# Designing a minibinder against UPF0102 protein A2763_04520

Our target is UPF0102 protein A2763_04520, from the Parcubacteria group.

Target sequence: MRKNVGKGGEDIACQFLERKGYKIVERNYRQKWGEIDIIAEKEGTVRFVEVKTVSRENPSYRPEELIHTTKLRKVARTAALYMEGKQDNREFQIDAVTVVMNEVTRIARCKLFEQVLEDNL

Starting binder: MIKVKLDDSPKEYSLEELEELLSDFFNVSIDVEDPEEGEEFDLVIFFDDDDDDDDDPKIQFWLEIKKNKNGFFRIIGAEGELSAEEFVKFLRKQ

Co-folded model of the target and the binder:
């Protein structure tokens, strides 16, 4: 397992989201104005999901402390532009997933945070 | 993939009991980071498959776990192919 650890965490996040009822639409959406890790759908809303992957080698912090409001606001702006560009008038929200991977034990701990920005459109 | 939802009154485990149970079942050392009370989280057990190709992690087993208010843990869901059914049978023998 010498591959990109961040990619492995995103793969786990996608499978985790599917188990939670998300339908994955697109991954790694990149534009000049912003990036979105995962675009998905659940219960008629569009979900823009920020994934944070951390190796167990950093035990000092809880995973949710790694989800930064500044980054989430950039994701929200990019999400709004995505919806406008697609002429998609469905409601959308910003979700987050933390994945803490321990590559020695082969165990990952996943947590889902729905609607992490209350003022999402 | 077989998804099993456990009963509302599953056995409660201390952190040490949970780690021992999972380590015994999966025959690997499992360290469950002690979360805050009331938190729900999934543990994903992934293994390298024996293919020599460059592989992303393969997920074999999922556990939904909650730490209740008294500091004890409940396993509220499990999913995996045959191992999820075996895990449920293992829990019921407890």
């Amino acid at each position: 397992m010498r591959k990109n650890v961040g990619k492995g965490g995103e793969d786990i996040a996608c499978q985790f989201l599917e188990r939670k009822g998300y339908k994955i639409v697109e991954r790694n959406y990149r534009q000049k104005w912003g990036e979105i890790d995962i675009i998905a759908e659940k219960e008629g809303t569009v979900r823009f999901v920020e994934v944070k992957t951390v190796s167990r080698e950093n035990p000092s912090y809880r995973p949710e402390e790694l989800i930064h409001t500044t980054k989430l606001r950039k994701v929200a702006r990019t999400a709004a532009l995505y919806m406008e560009g697609k002429q998609d008038n469905r409601e959308f929200q910003i979700d987050a997933v933390t994945v803490v991977m321990n590559e020695v034990t082969r165990i990952a701990r996943c947590k889902l945070f729905e609607q992490v920005l209350e003022d999402n459109l | 993939m077989i998804k099993v939802k456990l009963d509302d009154s599953p056995k409660e485990y201390s952190l040490e009991e949970l780690e021992e149970l999972l380590s015994d079942f999966f025959n690997v050392s499992i360290d469950v980071e002690d979360p805050e009370e009331g938190e729900e989280f999934d543990l994903v057990i992934f293994f390298d498959d024996d293919d020599d190709d460059d592989d992303d992690p393969k997920i074999q087993f999922w556990l939904e776990i909650k730490k209740n208010k008294n500091g004890f843990f409940r396993i509220i869901g499990a999913e995996g192919e045959l191992s999820a059914e075996e895990f449920v049978k293992f829990l019921r023998k407890q």

Every structure and outcome we discuss comes from a computational prediction, and none has been measured in an experiment.

## 1. Glu36→Gln

The Glu36→Gln mutant brings no real gain or loss in predicted binding. This glutamate sits in a binder loop and only grazes the target's Arg62, while the glutamine brushes the target's Glu64 instead. With so little contact, the charge seems to count for little. The starting design remains our template, the best design so far, on which we make the next mutation.

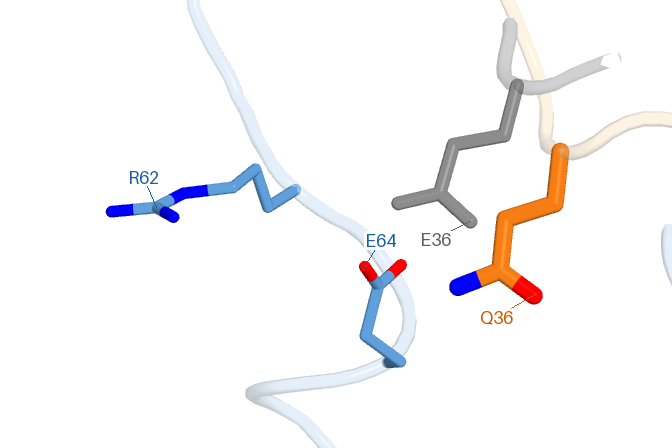
Glu36→Gln, with the old side chain in gray, the new one in orange, and target residues Arg62 and Glu64 in blue. The close-ups each come from a single predicted structure, whose polar contacts are dashed; the description keeps to bonds found in a majority of the models.

## 2. Trp62→Met

As a result of Trp62→Met, the binder gains predicted affinity. The tryptophan, on the binder's third strand, lies against Gln15, Phe16 and Arg19 of a target helix. Methionine keeps only Arg19, but notice what happens nearby: binder Val44 settles against target Ala108 and Cys110, and binder Ile59 gains a backbone hydrogen bond to target Gln15. A slimmer, more flexible side chain may let its neighbours sit closer. We carry Met62 forward.

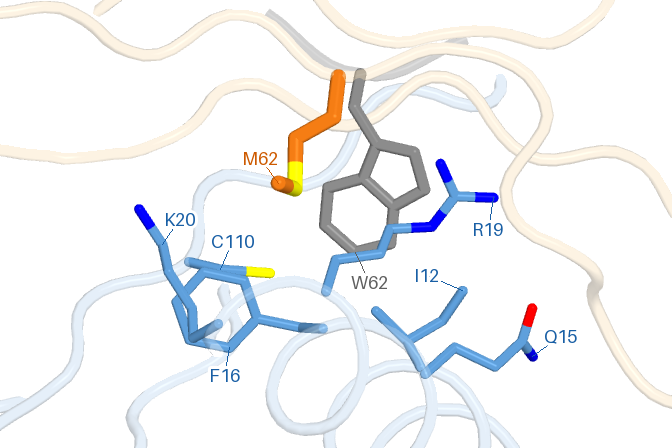
Trp62→Met, shown with target residues including Gln15, Phe16 and Arg19.

## 3. Glu40→Gln, Phe46→Trp and Glu64→Asp

With Glu40→Gln, Phe46→Trp and Glu64→Asp installed, we have a binder predicted to be superior. On the second strand, residue 40 stays peripheral, skimming target Lys111 and now Lys20 too. Trp46 keeps the phenylalanine's contacts with target Ile12, Met101, Arg106, Ile107 and Ala108, and its larger ring also reaches Glu103. On the third strand, Asp64 preserves the salt bridge to target Lys20.

Elsewhere, binder Val28 meets target Thr105 and binder Asp31 pairs with target Arg56, while binder Val44 loses its packing against target Ala108. Because the mutations arrive together, we cannot credit any one of them. All three enter the template.

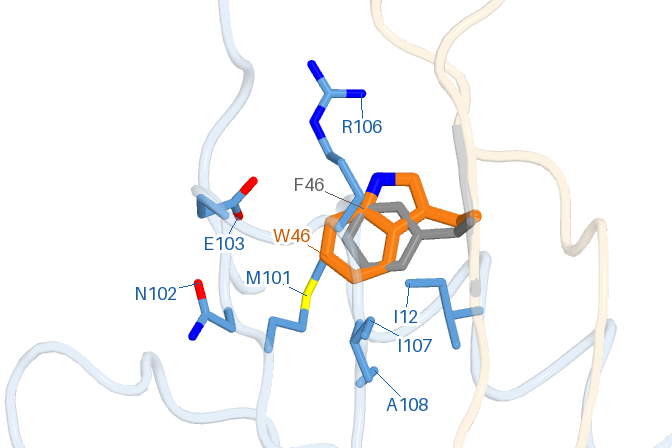
Phe46→Trp, shown with target residues including Ile12, Met101, Glu103 and Arg106.

## 4. Asp48→Trp

If we apply Asp48→Trp, predicted binding goes down sharply. The aspartate, on the second strand, forms a salt bridge with target Arg106. Tryptophan lies against that arginine and the target's Arg2, but it cannot balance either positive charge. This basic patch probably values an acidic partner over extra surface, although the bulk of the ring may also hurt. We keep Asp48.

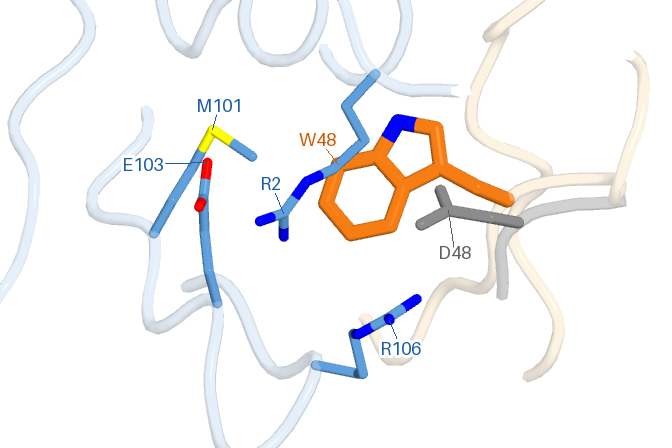
Asp48→Trp, with target Arg2, Met101, Glu103 and Arg106.

## 5. Val44→Tyr

Val44→Tyr greatly weakens predicted binding. Valine touches target Cys110, and its backbone hydrogen-bonds to that of target Ala108, helping pair the binder's second strand with a target strand. The mutant cannot be placed reliably on the target, so we have no new contacts to read. A reasonable guess is that the large ring does not fit where the backbones must come together. Val44 stays.

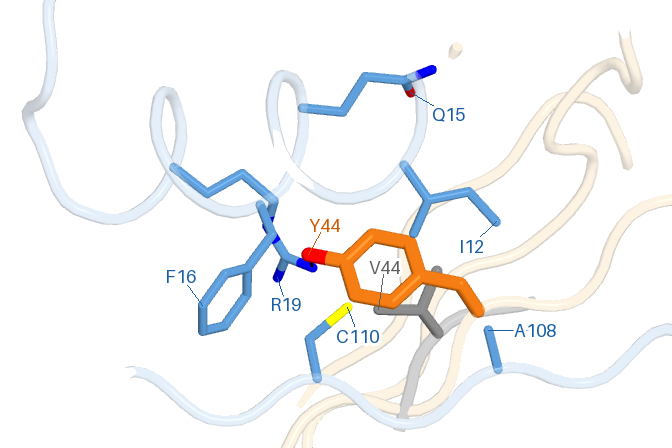
Val44→Tyr, with target residues including Phe16, Ala108 and Cys110.

## 6. Glu79→Gln

The Glu79→Gln mutant comes out about level with the template in predicted binding. From the fourth strand, glutamate leans on target Arg19 and forms a salt bridge with it, whereas glutamine hardly reaches it. Why would losing a salt bridge cost so little? Surface charges are also well satisfied by water, so the net benefit of this pair may be small. The template is unchanged.

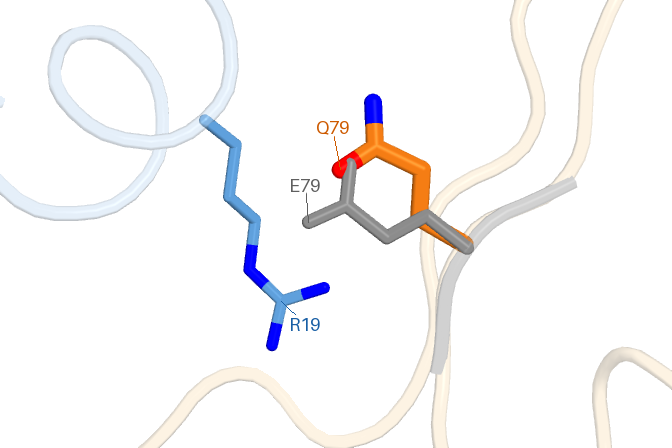
Glu79→Gln beside target Arg19.

## 7. Ile59→Ser

As a result of Ile59→Ser, a great deal of predicted affinity is lost. This third-strand isoleucine rests on Gln15, Phe16 and Arg19 of the target helix, with backbone hydrogen bonds to Gln15 and Arg19. With serine, no dependable binding arrangement emerges. Serine offers the same backbone groups, so the likely problem is the missing hydrophobic side chain. We keep Ile59.

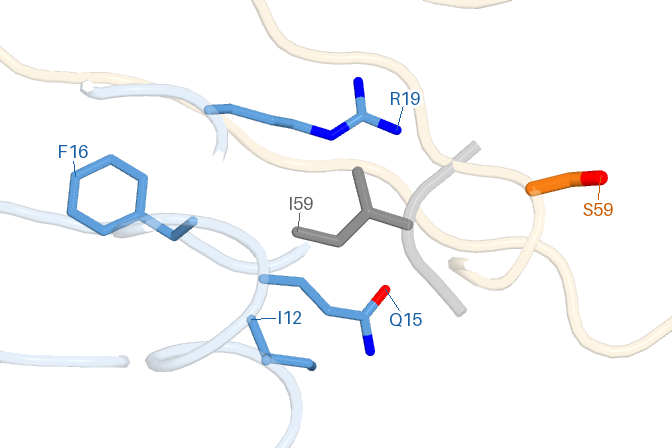
Ile59→Ser, laid onto the template's pose, with target Ile12, Gln15, Phe16 and Arg19.

## 8. Phe41→Asp

With Phe41→Asp installed, the binder is predicted to be far inferior. The phenylalanine, on the second strand, lies against target Arg109 and Lys111. You might expect an acid to suit those neighbours, yet the mutant finds no convincing position on the target. Remember that arginine and lysine have long hydrocarbon stems. A ring can cover them, and aspartate apparently cannot replace that packing. Phe41 stays.

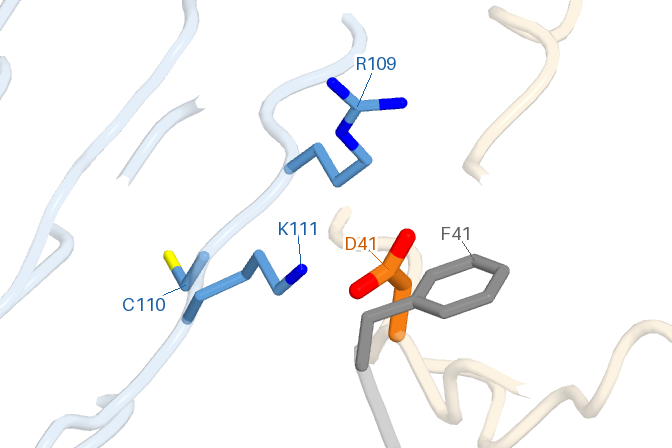
Phe41→Asp, with target Arg109, Cys110 and Lys111.

## 9. Ile30→Thr

If we apply Ile30→Thr, predicted binding goes up. The isoleucine, in a loop, presses against target Ile107, and the smaller threonine only just reaches it. Binder Phe26, on the first helix, now meets Ile107, so the mutation may make room for another hydrophobic partner.

Meanwhile, binder Glu79 trades packing for a backbone hydrogen bond to target Arg19, and binder Val44 and Ile45 lose their packing against target Cys110 and Ile107, respectively. These mixed changes do not fully explain the gain. Thr30 joins the template.

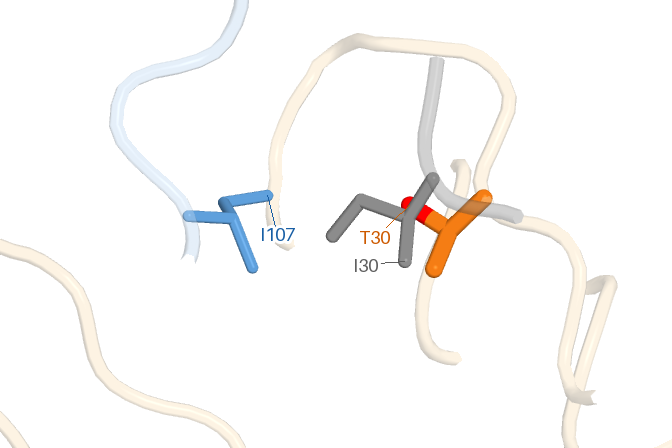
Ile30→Thr beside target Ile107.

## 10. Phe47→Tyr

Phe47→Tyr weakens predicted binding. Either ring at this second-strand position makes only glancing contact with target Arg106. Next door, however, binder Trp46 loses touch with target Arg2. The added hydroxyl might disturb the local packing, but the contacts give us no clear cause. We keep Phe47.

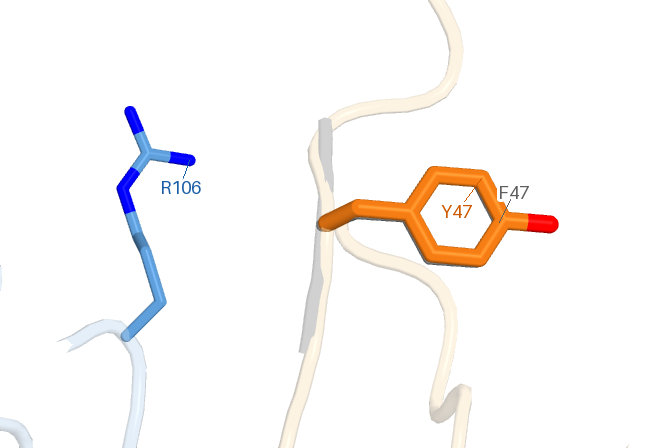
Phe47→Tyr beside target Arg106.

## 11. Val28→Thr

The Val28→Thr mutant is predicted to bind about as well as the template. Both side chains rest against target Thr105 from a binder loop. Threonine has nearly the shape of valine, with a hydroxyl replacing a methyl, and this contact appears to tolerate the added polarity. The template retains Val28.

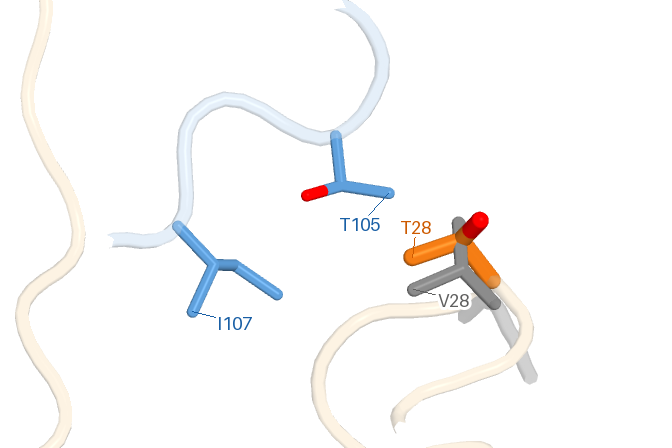
Val28→Thr, with target Thr105 and Ile107.

## 12. Asp51→Lys

As a result of Asp51→Lys, predicted affinity is neither gained nor lost to any clear degree. Neither residue makes lasting contact with the target, which probably explains why this loop accepts a charge reversal. There is some reshuffling elsewhere: binder Glu39 replaces Phe41 in packing against target Lys111, and binder Trp46 exchanges target Arg2 for Asn102. We stay with Asp51.

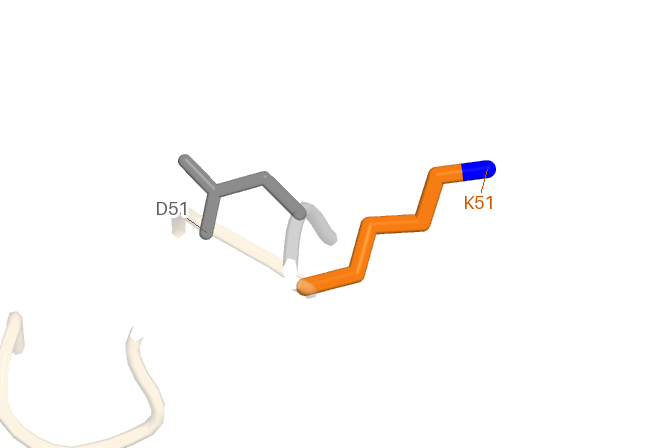
Asp51→Lys, with no target residue near enough to be drawn.

## 13. Val28→Thr, Asp48→Glu and Glu79→Gln

With Val28→Thr, Asp48→Glu and Glu79→Gln installed, we expect a roughly equivalent binder. Residue 28 still touches target Thr105, and residue 79 keeps its backbone hydrogen bond to target Arg19. Asp48 forms salt bridges with target Arg2 and Arg106 in this template, and the longer glutamate retains only Arg2. Binder Glu33 also picks up a salt bridge with target Arg62.

The mutations at 28 and 79 are each neutral alone, so position 48 seems to accept either acid, in contrast to tryptophan. None of these mutations is carried forward.

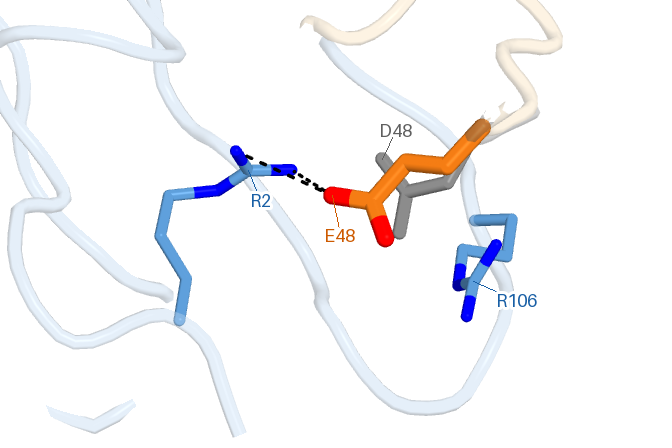
Asp48→Glu, with target Arg2 and Arg106.

## 14. Phe26→Met, Ile59→Trp and Gly80→Asp

If we apply Phe26→Met, Ile59→Trp and Gly80→Asp, predicted binding falls steeply. In the template, Phe26 contacts target Ile107, Ile59 nestles among target Ile12, Gln15, Phe16 and Arg19, and Gly80, on the fourth strand, grazes that same arginine. The mutant gives no trustworthy complex. Tryptophan may be too large against the helix, but losing the ring at 26 or replacing the glycine could also be responsible. We keep the template.

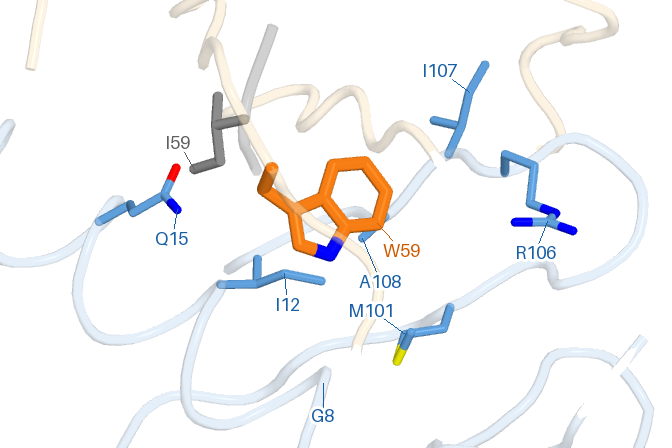
Ile59→Trp, with target residues including Gly8, Ile12 and Gln15.

## 15. Leu43→Ile, Glu79→Gln and Val88→Glu

Together, Leu43→Ile, Glu79→Gln and Val88→Glu have no appreciable effect on predicted binding. On the second strand, isoleucine lies against target Arg109 as leucine does. Gln79 preserves the backbone hydrogen bond to target Arg19, and residue 88, on the second helix, has no persistent target contact in either form. Binder Glu33 adds a backbone hydrogen bond to target Arg109. The mutations seem either conservative or peripheral, and the template stands.

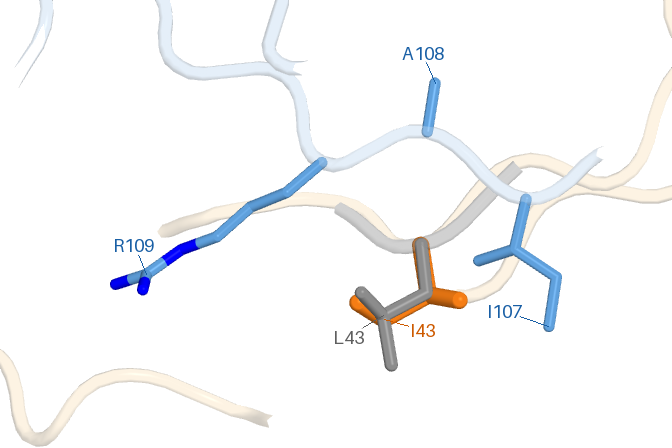
Leu43→Ile, with target Ile107, Ala108 and Arg109.

## 16. Trp46→Phe

The Trp46→Phe mutant, which restores the original residue, shows no clear gain or loss in predicted binding. Phenylalanine gives up target Arg2 and Glu103, along with the side-chain hydrogen bond to the backbone of target Arg106. It keeps the backbone pairing, still covers target Ile12, Met101, Arg106 and Ile107, and adds Ala108. Either ring therefore seems adequate, which cautions us against crediting Trp46 for the gain in mutant 3. The template keeps Trp46.

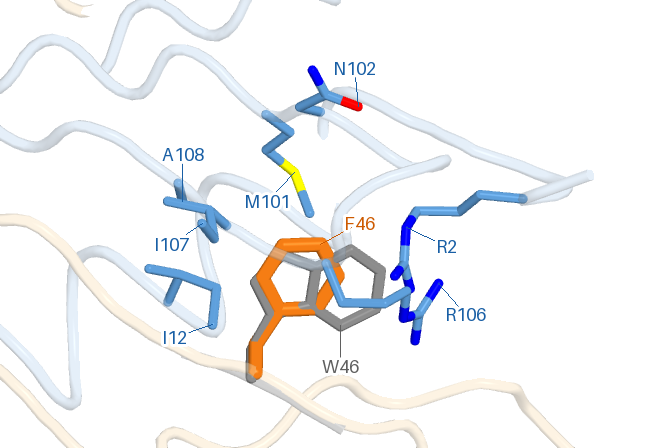
Trp46→Phe, with target residues including Ile12, Met101, Arg106 and Ile107.

## The overall design and what the target wants

Our best design is mutant 9, which carries Ile30→Thr, Glu40→Gln, Phe46→Trp, Trp62→Met and Glu64→Asp. It is predicted to bind far better than the starting design, although confidence in its modelled interface is only moderate.

Final binder: MIKVKLDDSPKEYSLEELEELLSDFFNVSTDVEDPEEGEQFDLVIWFDDDDDDDDDPKIQFMLDIKKNKNGFFRIIGAEGELSAEEFVKFLRKQ

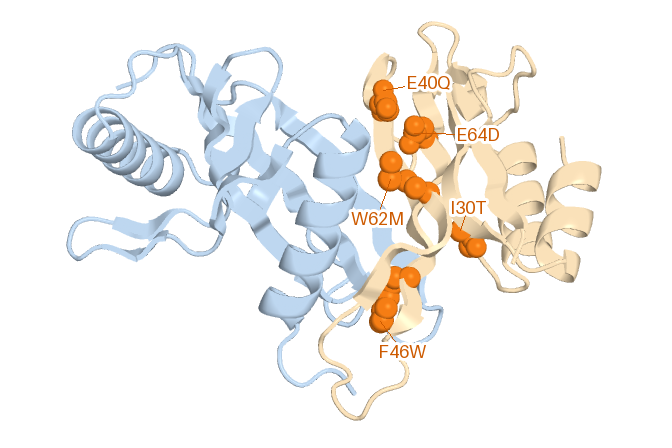
The whole final complex, with the target in pale blue, the binder in pale orange, and side chains that differ from the start as orange spheres.

So what should we take away? The predictions favor a binder strand that pairs, through the backbones of residues 42, 44 and 46, with target Cys110, Ala108 and Arg106. Along that strand, they favor phenylalanine at 41 against target Arg109 and Lys111, leucine or isoleucine at 43, a compact valine at 44, phenylalanine or tryptophan at 46, and an acid at 48 facing target Arg2 and Arg106.

Against the target helix, they favor isoleucine at 59 and methionine over tryptophan at 62. Binder acids at 42 and 64 pair with target Lys20, though no mutant tests removing those charges. Near target Ile107, threonine is preferred to isoleucine at binder position 30, while positions 28, 36, 51, 79 and 88 tolerate the changes we have seen.

The predictions argue against bulky rings at 44 and 48, aspartate at 41, serine at 59 and tyrosine at 47. Tryptophan at 59 is suspect too, though we have seen it only alongside other mutations.